The target is an ASCH domain-containing protein from Pseudomonadota.

Target sequence: MKALSIRPAWAWTIIHGGKDVENRLTRTRFRGRFLVHASLTRRPSDYEKATRALCSAGERAILPQEDEFAVGGFIGSVELADVLEQCESVWYAPGCYAWVLRNPRPMEFFPYRGRRSWFHVPDELVPTSHRI

Starting minibinder sequence: HNKKVVMEIFEDLEKDASGMSDYVDKLLKNIRSLAETLSIEDLLKELEKQLSKLKKKVAGSGGLPKAMRTALENAEDVVIEFYDAVKEYVDLN

Co-folded model of the target and the binder:
Amino acid sequence: MKALSIRPAWAWTIIHGGKDVENRLTRTRFRGRFLVHASLTRRPSDYEKATRALCSAGERAILPQEDEFAVGGFIGSVELADVLEQCESVWYAPGCYAWVLRNPRPMEFFPYRGRRSWFHVPDELVPTSHRI
Amino acid sequence: HNKKVVMEIFEDLEKDASGMSDYVDKLLKNIRSLAETLSIEDLLKELEKQLSKLKKKVAGSGGLPKAMRTALENAEDVVIEFYDAVKEYVDLN
């Protein structure tokens, strides 16, 4: 199954916070469900930005404290449905490609070494509810 | 592997990232030179090296002016996303 490493605050907001757009400077041809891997990399600005975006979206979910994020493992899966050049989502940043995300599914935290870019995880390690 | 495809990936990224800051513009010029001169395998290795340096600079940027911190963060994103797009191309071929 495909997986992608995403910084902890943004990975959390995809799975729990209603983040339905990933902002990228490039496109991808991939479409389908992928595992969301929370990376080890933190940015102080991410916490502030994610908090503001949750507020603007009317989300009542509270981000974990900056030191309480799950890091270095899988936290769920989500579907990459489309790649658009613009989008109406509060999560969209103008000037980026909008990687449109839908149907997030939380998963019990599973420690795993991330990779740069897309990487493969053996299907045997992935719960059946996340492979479809 | 087709270097023309790598240059198309770079140009697509450059369209979005150009003008973010003087720091990012200098980085884009350097990446263009690397993409033009290196093999794809050597390009990926060099991007990993630059990314490692940028990650350290970003992690240590808490005391910098907001504009400089933002420029470093944007530079890291440029390298990450170029690497990711090139790696995706390589892995599909």
């Amino acid at each position: 199954m495909k997986a992608l490493s995403i910084r902890p605050a943004w990975a959390w907001t995809i799975i729990h916070g209603g983040k339905d757009v990933e902002n990228r400077l490039t496109r991808t041809r991939f479409r389908g469900r992928f595992l969301v891997h929370a990376s080890l990399t933190r940015r102080p600005s991410d916490y502030e930005k994610a908090t503001r975006a949750l507020c603007s979206a009317g989300e009542r979910a509270i981000l974990p404290q900056e030191d309480e994020f799950a890091v270095g493992g899988f936290i769920g899966s989500v579907e990459l449905a489309d790649v658009l050049e613009q989008c109406e989502s509060v999560w969209y940043a103008p000037g980026c490609y909008a990687w449109v995300l839908r149907n997030p599914r939380p998963m019990e935290f599973f420690p795993y070494r991330g990779r740069r870019s897309w990487f493969h995880v053996p299907d045997e390690l992935v719960p059946t509810s996340h492979r479809i | 592997h087709n270097k023309k495809v790598v240059m198309e990936i770079f140009e697509d990224l450059e369209k979005d990232a150009s003008g973010m800051s003087d720091y990012v513009d200098k980085l884009l010029k350097n990446i263009r030179s690397l993409a033009e001169t290196l093999s794809i395998e050597d390009l990926l290795k060099e991007l990993e090296k630059q990314l490692s340096k940028l990650k350290k600079k970003v992690a240590g940027s808490g005391g910098l002016p907001k504009a400089m911190r933002t420029a470093l963060e944007n530079a890291e994103d440029v390298v990450i996303e170029f690497y990711d797009a090139v790696k995706e191309y390589v892995d599909l071929n």

All structures and outcomes here are computed predictions, plausible but unconfirmed by measurement.

What does D12V/D77L/E81K do to the starting binder, whose Asp12 forms a salt bridge with target Arg27, Asp77 pairs with target Arg7 and Arg43, and Glu81 lies against target Arg24 and Leu25?

It is predicted to weaken binding greatly, and the variant cannot be placed reliably on the target. Removing acids that face arginines is a plausible cause, though no single mutation can be blamed. The starting sequence remains the working design.

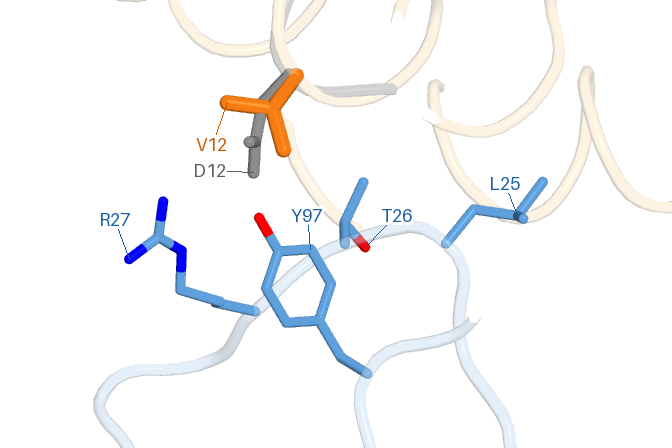
D12V overlaid on the earlier pose, with the old side chain gray, the new one orange, and target Leu25, Thr26, Arg27 and Tyr97 blue. Each close-up shows one of several predicted models, with close polar atoms joined by dashes; the discussion ignores those that don't recur across predictions.

Binder Glu81 also hydrogen bonds to the backbone of target Leu25. How does E81N fare on its own?

This variant is far inferior by the score and is set aside. No dependable binding arrangement emerges, so contacts cannot explain why asparagine does poorly in this sequence.

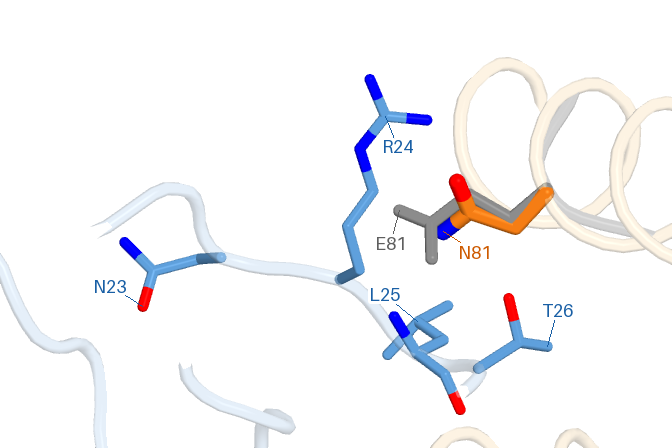
E81N overlaid on the earlier pose, beside target Arg24, Leu25 and Thr26.

In the binder's first helix, Asp16 rests against target Leu25. What follows from reversing its charge with D16R?

The mutation is predicted to boost binding greatly and enters the working design. Arg16 keeps the contact with target Leu25, lies against target Cys96 and Tyr97, and hydrogen bonds to the target backbone at Gly95 and Cys96. Binder Glu73 also gains a salt bridge with target Lys49. Arginine's length and hydrogen bond donors probably let it engage a loop that aspartate cannot.

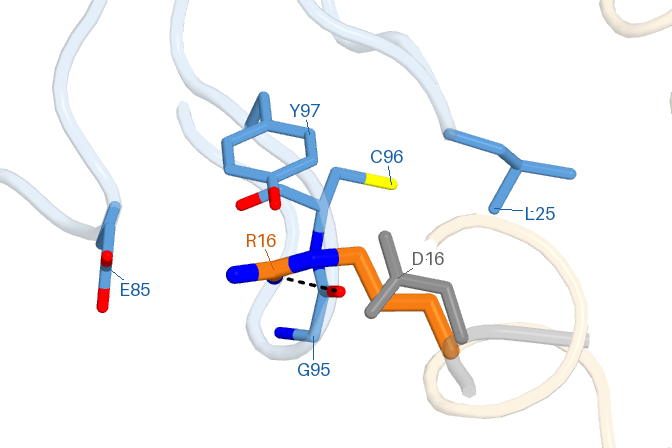
D16R among target Leu25, Gly95, Cys96 and Tyr97.

Binder Asp12 now contacts target Arg27 and Tyr97, while binder Glu81 and Asp84 bond to the target backbone at Leu25 and Ser117, respectively. What is the effect of D12L/E81T/D84L?

Predicted binding is sharply reduced. The binder shifts: its Leu12 meets target Leu25 and Tyr97, its Thr81 only grazes Leu25, and its Leu84 leans on target Arg116. Binder Arg16 loses its backbone bonds. Together, the replaced acids may help hold the binder in register.

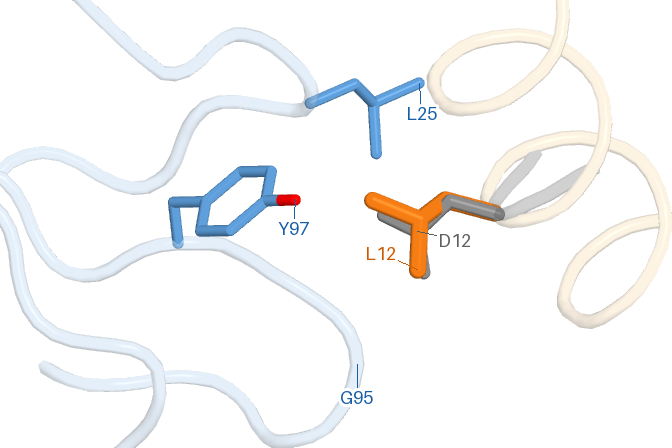
D12L near target Leu25 and Tyr97, with the old binder overlaid on the new pose.

Glu88, in the binder's fourth helix, hydrogen bonds to target Thr28, Trp118 and the backbone of Arg29. What happens with E88H?

It is expected to hurt considerably. His88 makes only a glancing contact with target Lys2, and binder Asp84 and Lys87 lose contacts with target Ser117. Histidine probably cannot reproduce the reach and hydrogen bonding of glutamate's carboxylate.

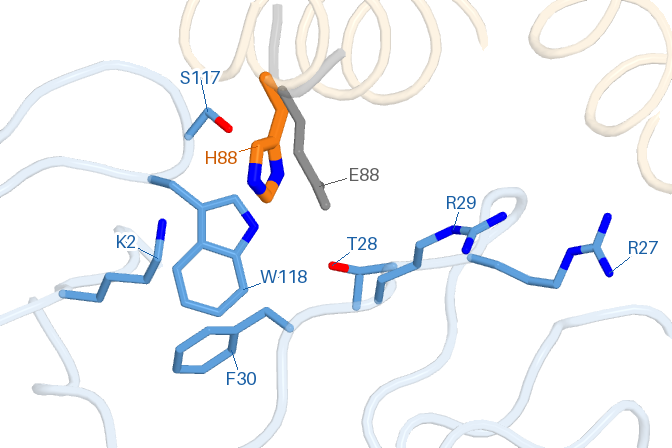
E88H with target Lys2, Thr28, Arg29 and Trp118.

How does R16K compare, given that binder Arg16 touches target Leu25 and Tyr97 and bonds to the target backbone at Gly95 and Cys96?

Predicted binding is essentially unchanged, and arginine stays. Lys16 still touches Leu25 and Tyr97 but trades the backbone bonds for a salt bridge with target Glu85. Either long, positive side chain seems to suit this patch.

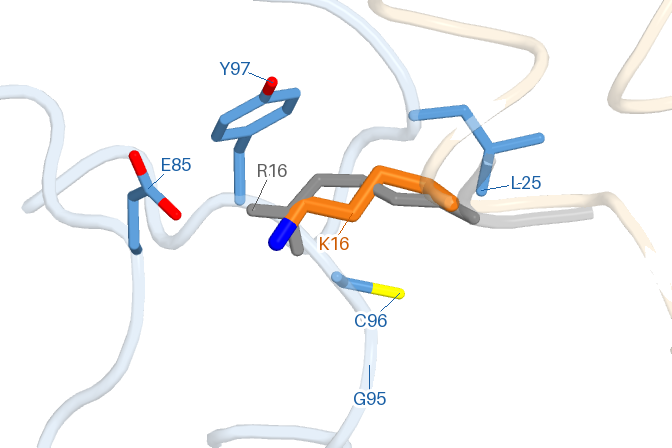
R16K beside target Leu25, Glu85 and Tyr97.

What if E88L puts a hydrophobic side chain where binder Glu88 bonds to target Thr28, Arg29 and Trp118?

The mutation is predicted to diminish binding. Leu88 nestles against target Lys2, Thr28, Phe30 and Trp118, but its side chain cannot form hydrogen bonds. Nonpolar contact appears to compensate only in part, which may be why leucine costs less than histidine.

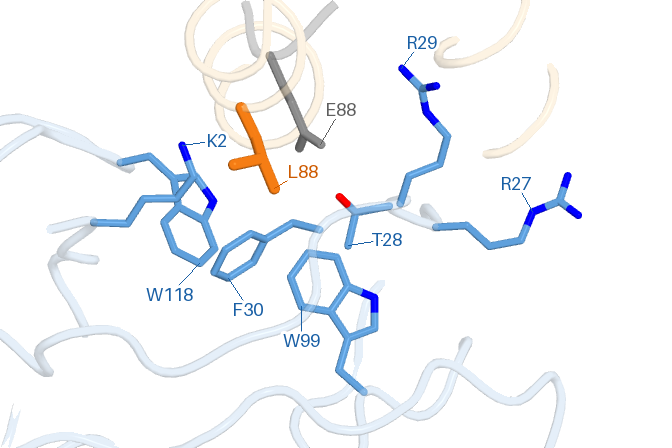
E88L with target Lys2, Thr28, Phe30 and Trp118.

Gly62, in a binder loop, just brushes target Pro44. Does G62V make a difference?

The variant is about level by the score, so glycine is retained. Val62 sits more fully against Pro44, but this small contact apparently adds little.

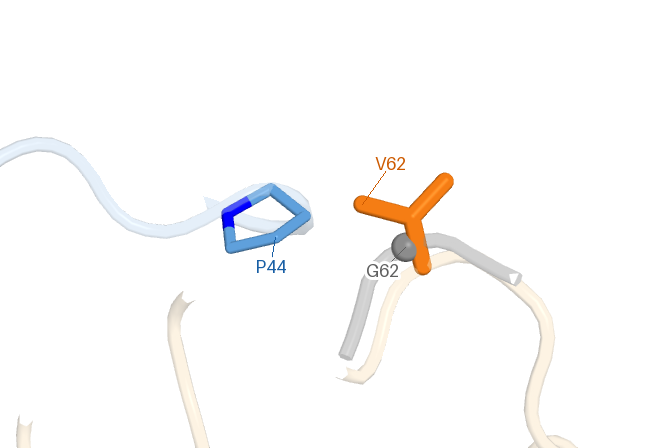
G62V next to target Pro44.

Binder Asp77 forms salt bridges with target Arg7 and Arg43. What comes of the small, neutral replacement D77S?

It is predicted to weaken binding markedly. Ser77 finds no lasting partner, and binder Glu73 loses its hold on target Arg43. The negative charge likely anchors these arginines and helps position Arg43 for neighboring contacts.

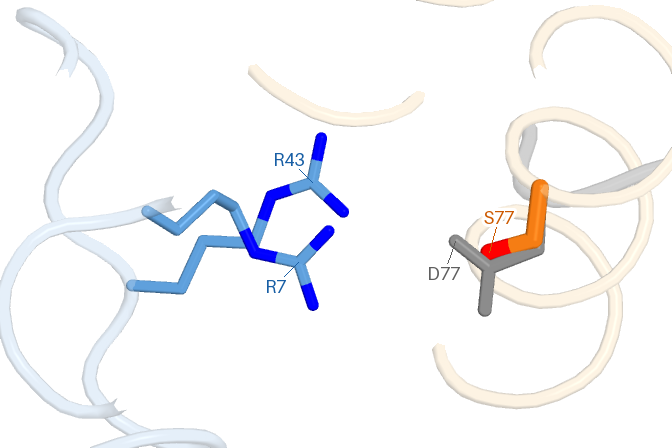
D77S with target Arg7 and Arg43.

Next door, binder Glu76 also pairs with target Arg43. How does E76N turn out?

Predicted binding hardly changes, and the working design keeps glutamate. Asn76 only skims Arg43, while binder Arg16 picks up a salt bridge with target Glu85. The charge at position 76 may be dispensable because binder Asp77 already engages the same arginine.

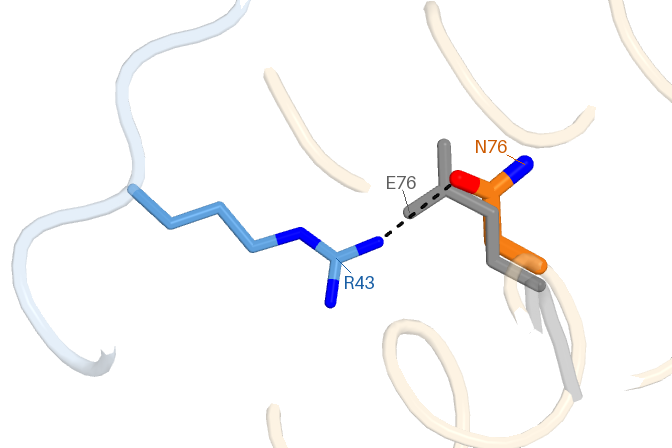
E76N beside target Arg43.

Binder Asp12 contacts target Arg27 and Tyr97, binder Arg16 holds the target loop around Gly95, and binder Val78 grazes target Leu25. What does D12V/R16V/V78S do?

The combination is far inferior by the score. In a shifted pose, Val12 meets target Leu25, Val16 touches target Gly95 and Cys96 without hydrogen bonding, and Ser78 has no stable contact. Losing the first helix's polar anchors could explain the shift, although this trial does not separate the mutations.

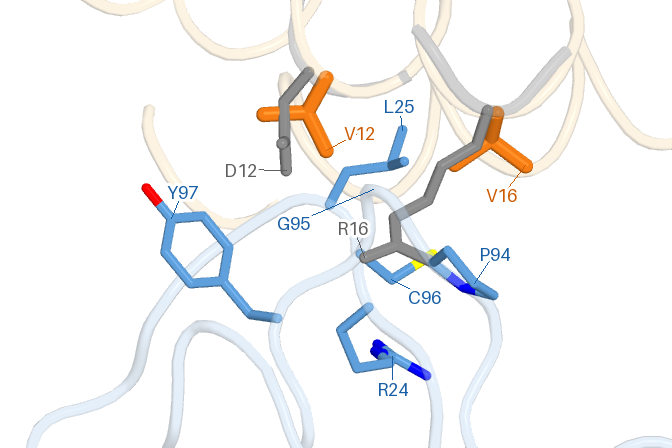
R16V and D12V near target Leu25, Gly95, Cys96 and Tyr97, with the old binder overlaid on the new pose.

Binder Leu13 lies against target Leu25 and Thr26, binder Ser61 brushes target Pro44, and binder Glu73 engages target Arg43, Ser45 and Lys49. Where does L13M/S61A/E73R rank?

Predicted binding is greatly reduced. Of those target partners, Met13 keeps only Thr26, Ala61 none, and Arg73 only Arg43. A positive charge near target Arg43 and Lys49 is a likely liability, but the other mutations may contribute.

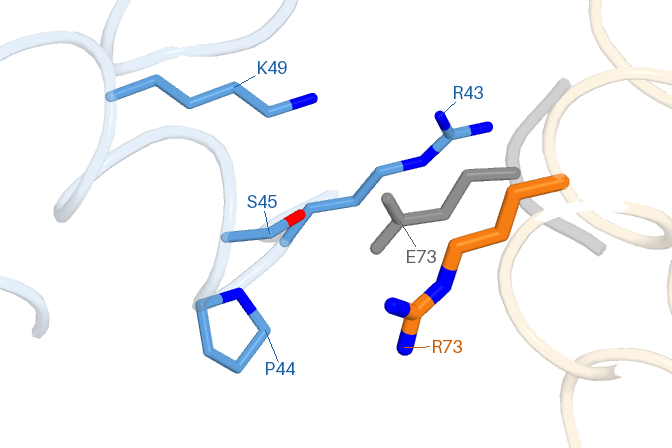
E73R with target Arg43, Ser45 and Lys49.

Binder Glu81 still touches target Arg24 and bonds to the backbone of target Leu25. What does E81N do in the working design that carries Arg16?

Here it is predicted to strengthen binding, and it is carried forward. Asn81 keeps the Leu25 bond, and its own backbone bonds to target Thr26. Binder Arg16 adds a bond to the backbone of target Glu85. Only D16R distinguishes this from the earlier E81N variant, so Arg16 may steady a pose in which the shorter amide fits well. A mutation's value can depend on the rest of the sequence.

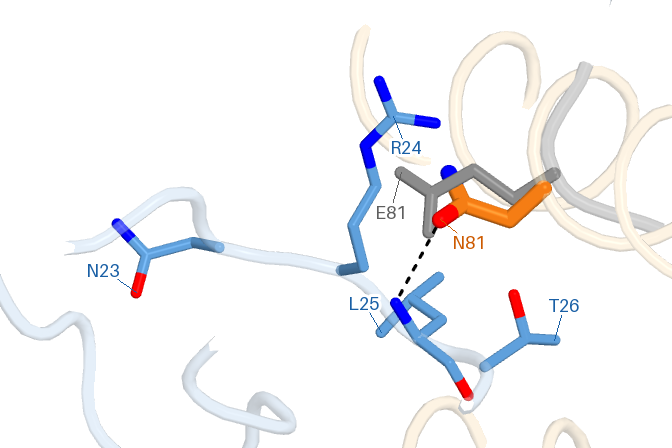
E81N beside target Arg24, Leu25 and Thr26.

Met20, in a binder loop, has a faint contact with target Leu25. What results from M20I?

Predicted binding stays about the same, and methionine remains. Ile20 has no persistent target contact, suggesting that this position contributes little to the interface.

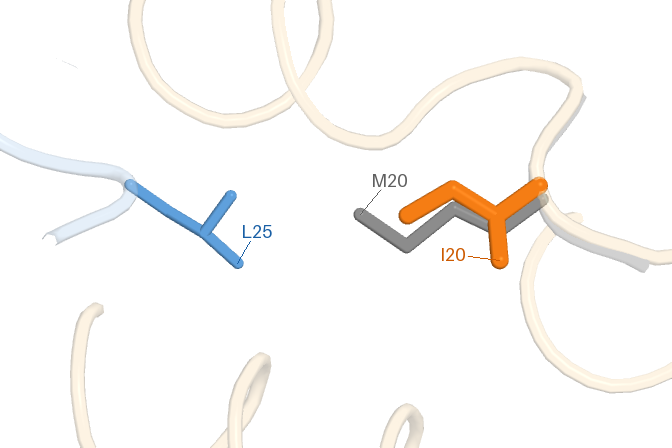
M20I near target Leu25.

Leu51, in the binder's third helix, rests on target Arg116, while binder Ser52 and Leu92 have no regular target partners. How does L51A/S52D/L92E fare?

It is expected to help, and all three mutations join the working design. Ala51 retains little contact with Arg116, but binder Asp52 and Glu48 now form salt bridges with it. Glu92 lightly touches target Arg29. The smaller alanine may give Arg116 room to reach the acids, though the credit belongs to the set.

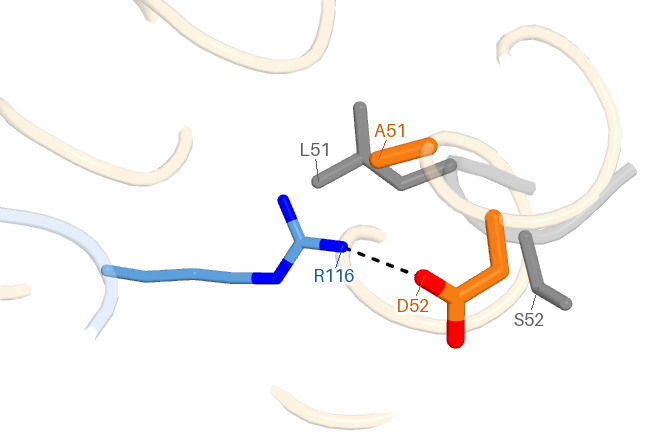
L51A and S52D around target Arg116.

Binder Asp12 pairs with target Arg27, binder Asp52 with target Arg116, and binder Asp77 with target Arg7 and Arg43. What is the outcome of D12Y/D52E/D77Y?

This variant is inferior by the score. Glu52 preserves its salt bridge, but Tyr12 makes only light contacts. Tyr77 instead lies against target Leu25 and bonds to the target backbone at Asn23 and Arg24. These new contacts probably fall short of replacing the lost charge pairs.

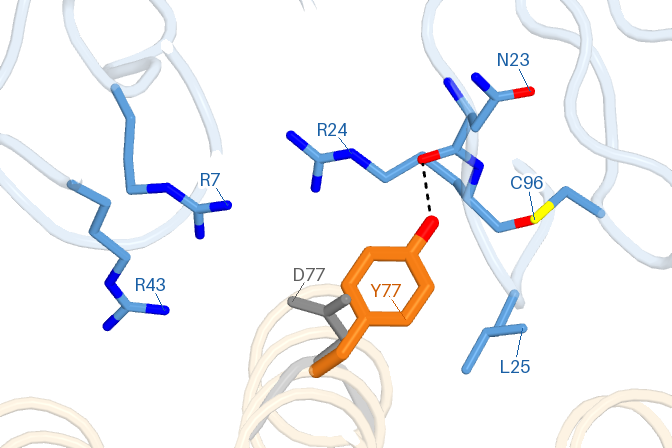
D77Y with target Arg7, Asn23, Arg24, Leu25 and Arg43.

Binder Arg16 bonds to the target backbone at Glu85, Gly95 and Cys96, while binder Glu73 and Asp77 between them engage target Arg7, Arg43, Ser45 and Lys49. What does R16L/E73Q/D77Q bring?

It is predicted to diminish binding severely, leaving no trustworthy pose to inspect. Neutralizing these residues together plausibly loosens both the first and fourth helices from the target.

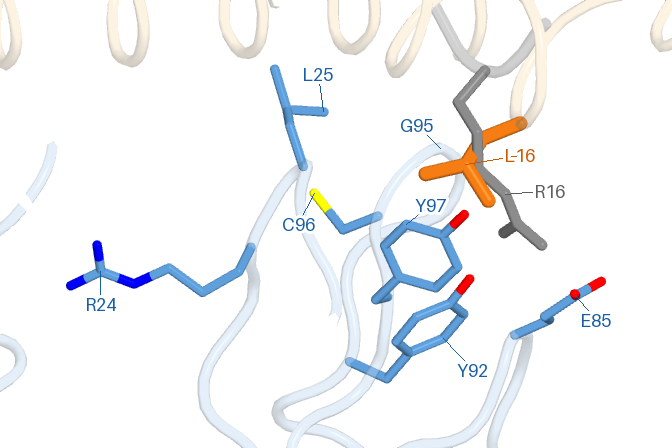
R16L near target Glu85, Gly95, Cys96 and Tyr97.

The best design overall carries D16R/L51A/S52D/E81N/L92E. It is far superior to the start by the score, and its interface is modelled with confidence.

Final sequence: HNKKVVMEIFEDLEKRASGMSDYVDKLLKNIRSLAETLSIEDLLKELEKQADKLKKKVAGSGGLPKAMRTALENAEDVVINFYDAVKEYVDEN

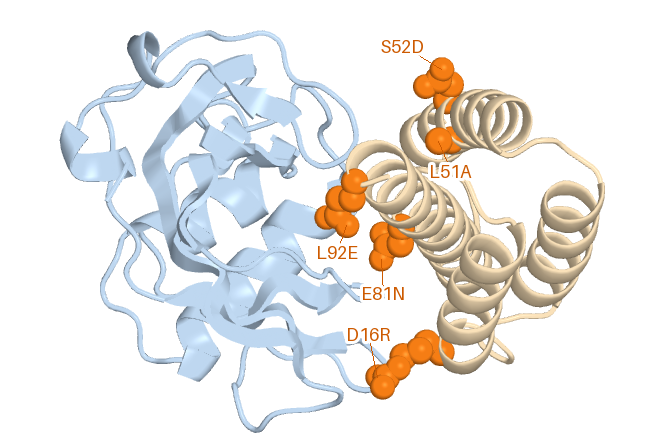
The final complex, with the target pale blue, the binder pale orange, and side chains that differ from the start as orange spheres.

The predictions favor a binder that meets this arginine-rich surface with well-placed acids. The clearest cases are binder Asp77, facing target Arg7 and Arg43, and binder Glu88, bonding to target Thr28, Arg29 and Trp118. Acids at binder positions 12, 73 and 84, and around target Arg116 alongside a small binder residue 51, also appear useful, though that evidence comes from combined mutations. Binder position 16 instead favors a long, positive side chain, arginine or lysine, near target Glu85 and Tyr97. With Arg16 present, asparagine is preferred at binder position 81, against target Leu25 and Thr26.

Binder positions 20, 62 and 76 tolerate the substitutions tried without benefiting. The predictions argue against removing the acids at 77 and 88, trading polar anchors for hydrophobic side chains and, less certainly, placing a positive charge at 73.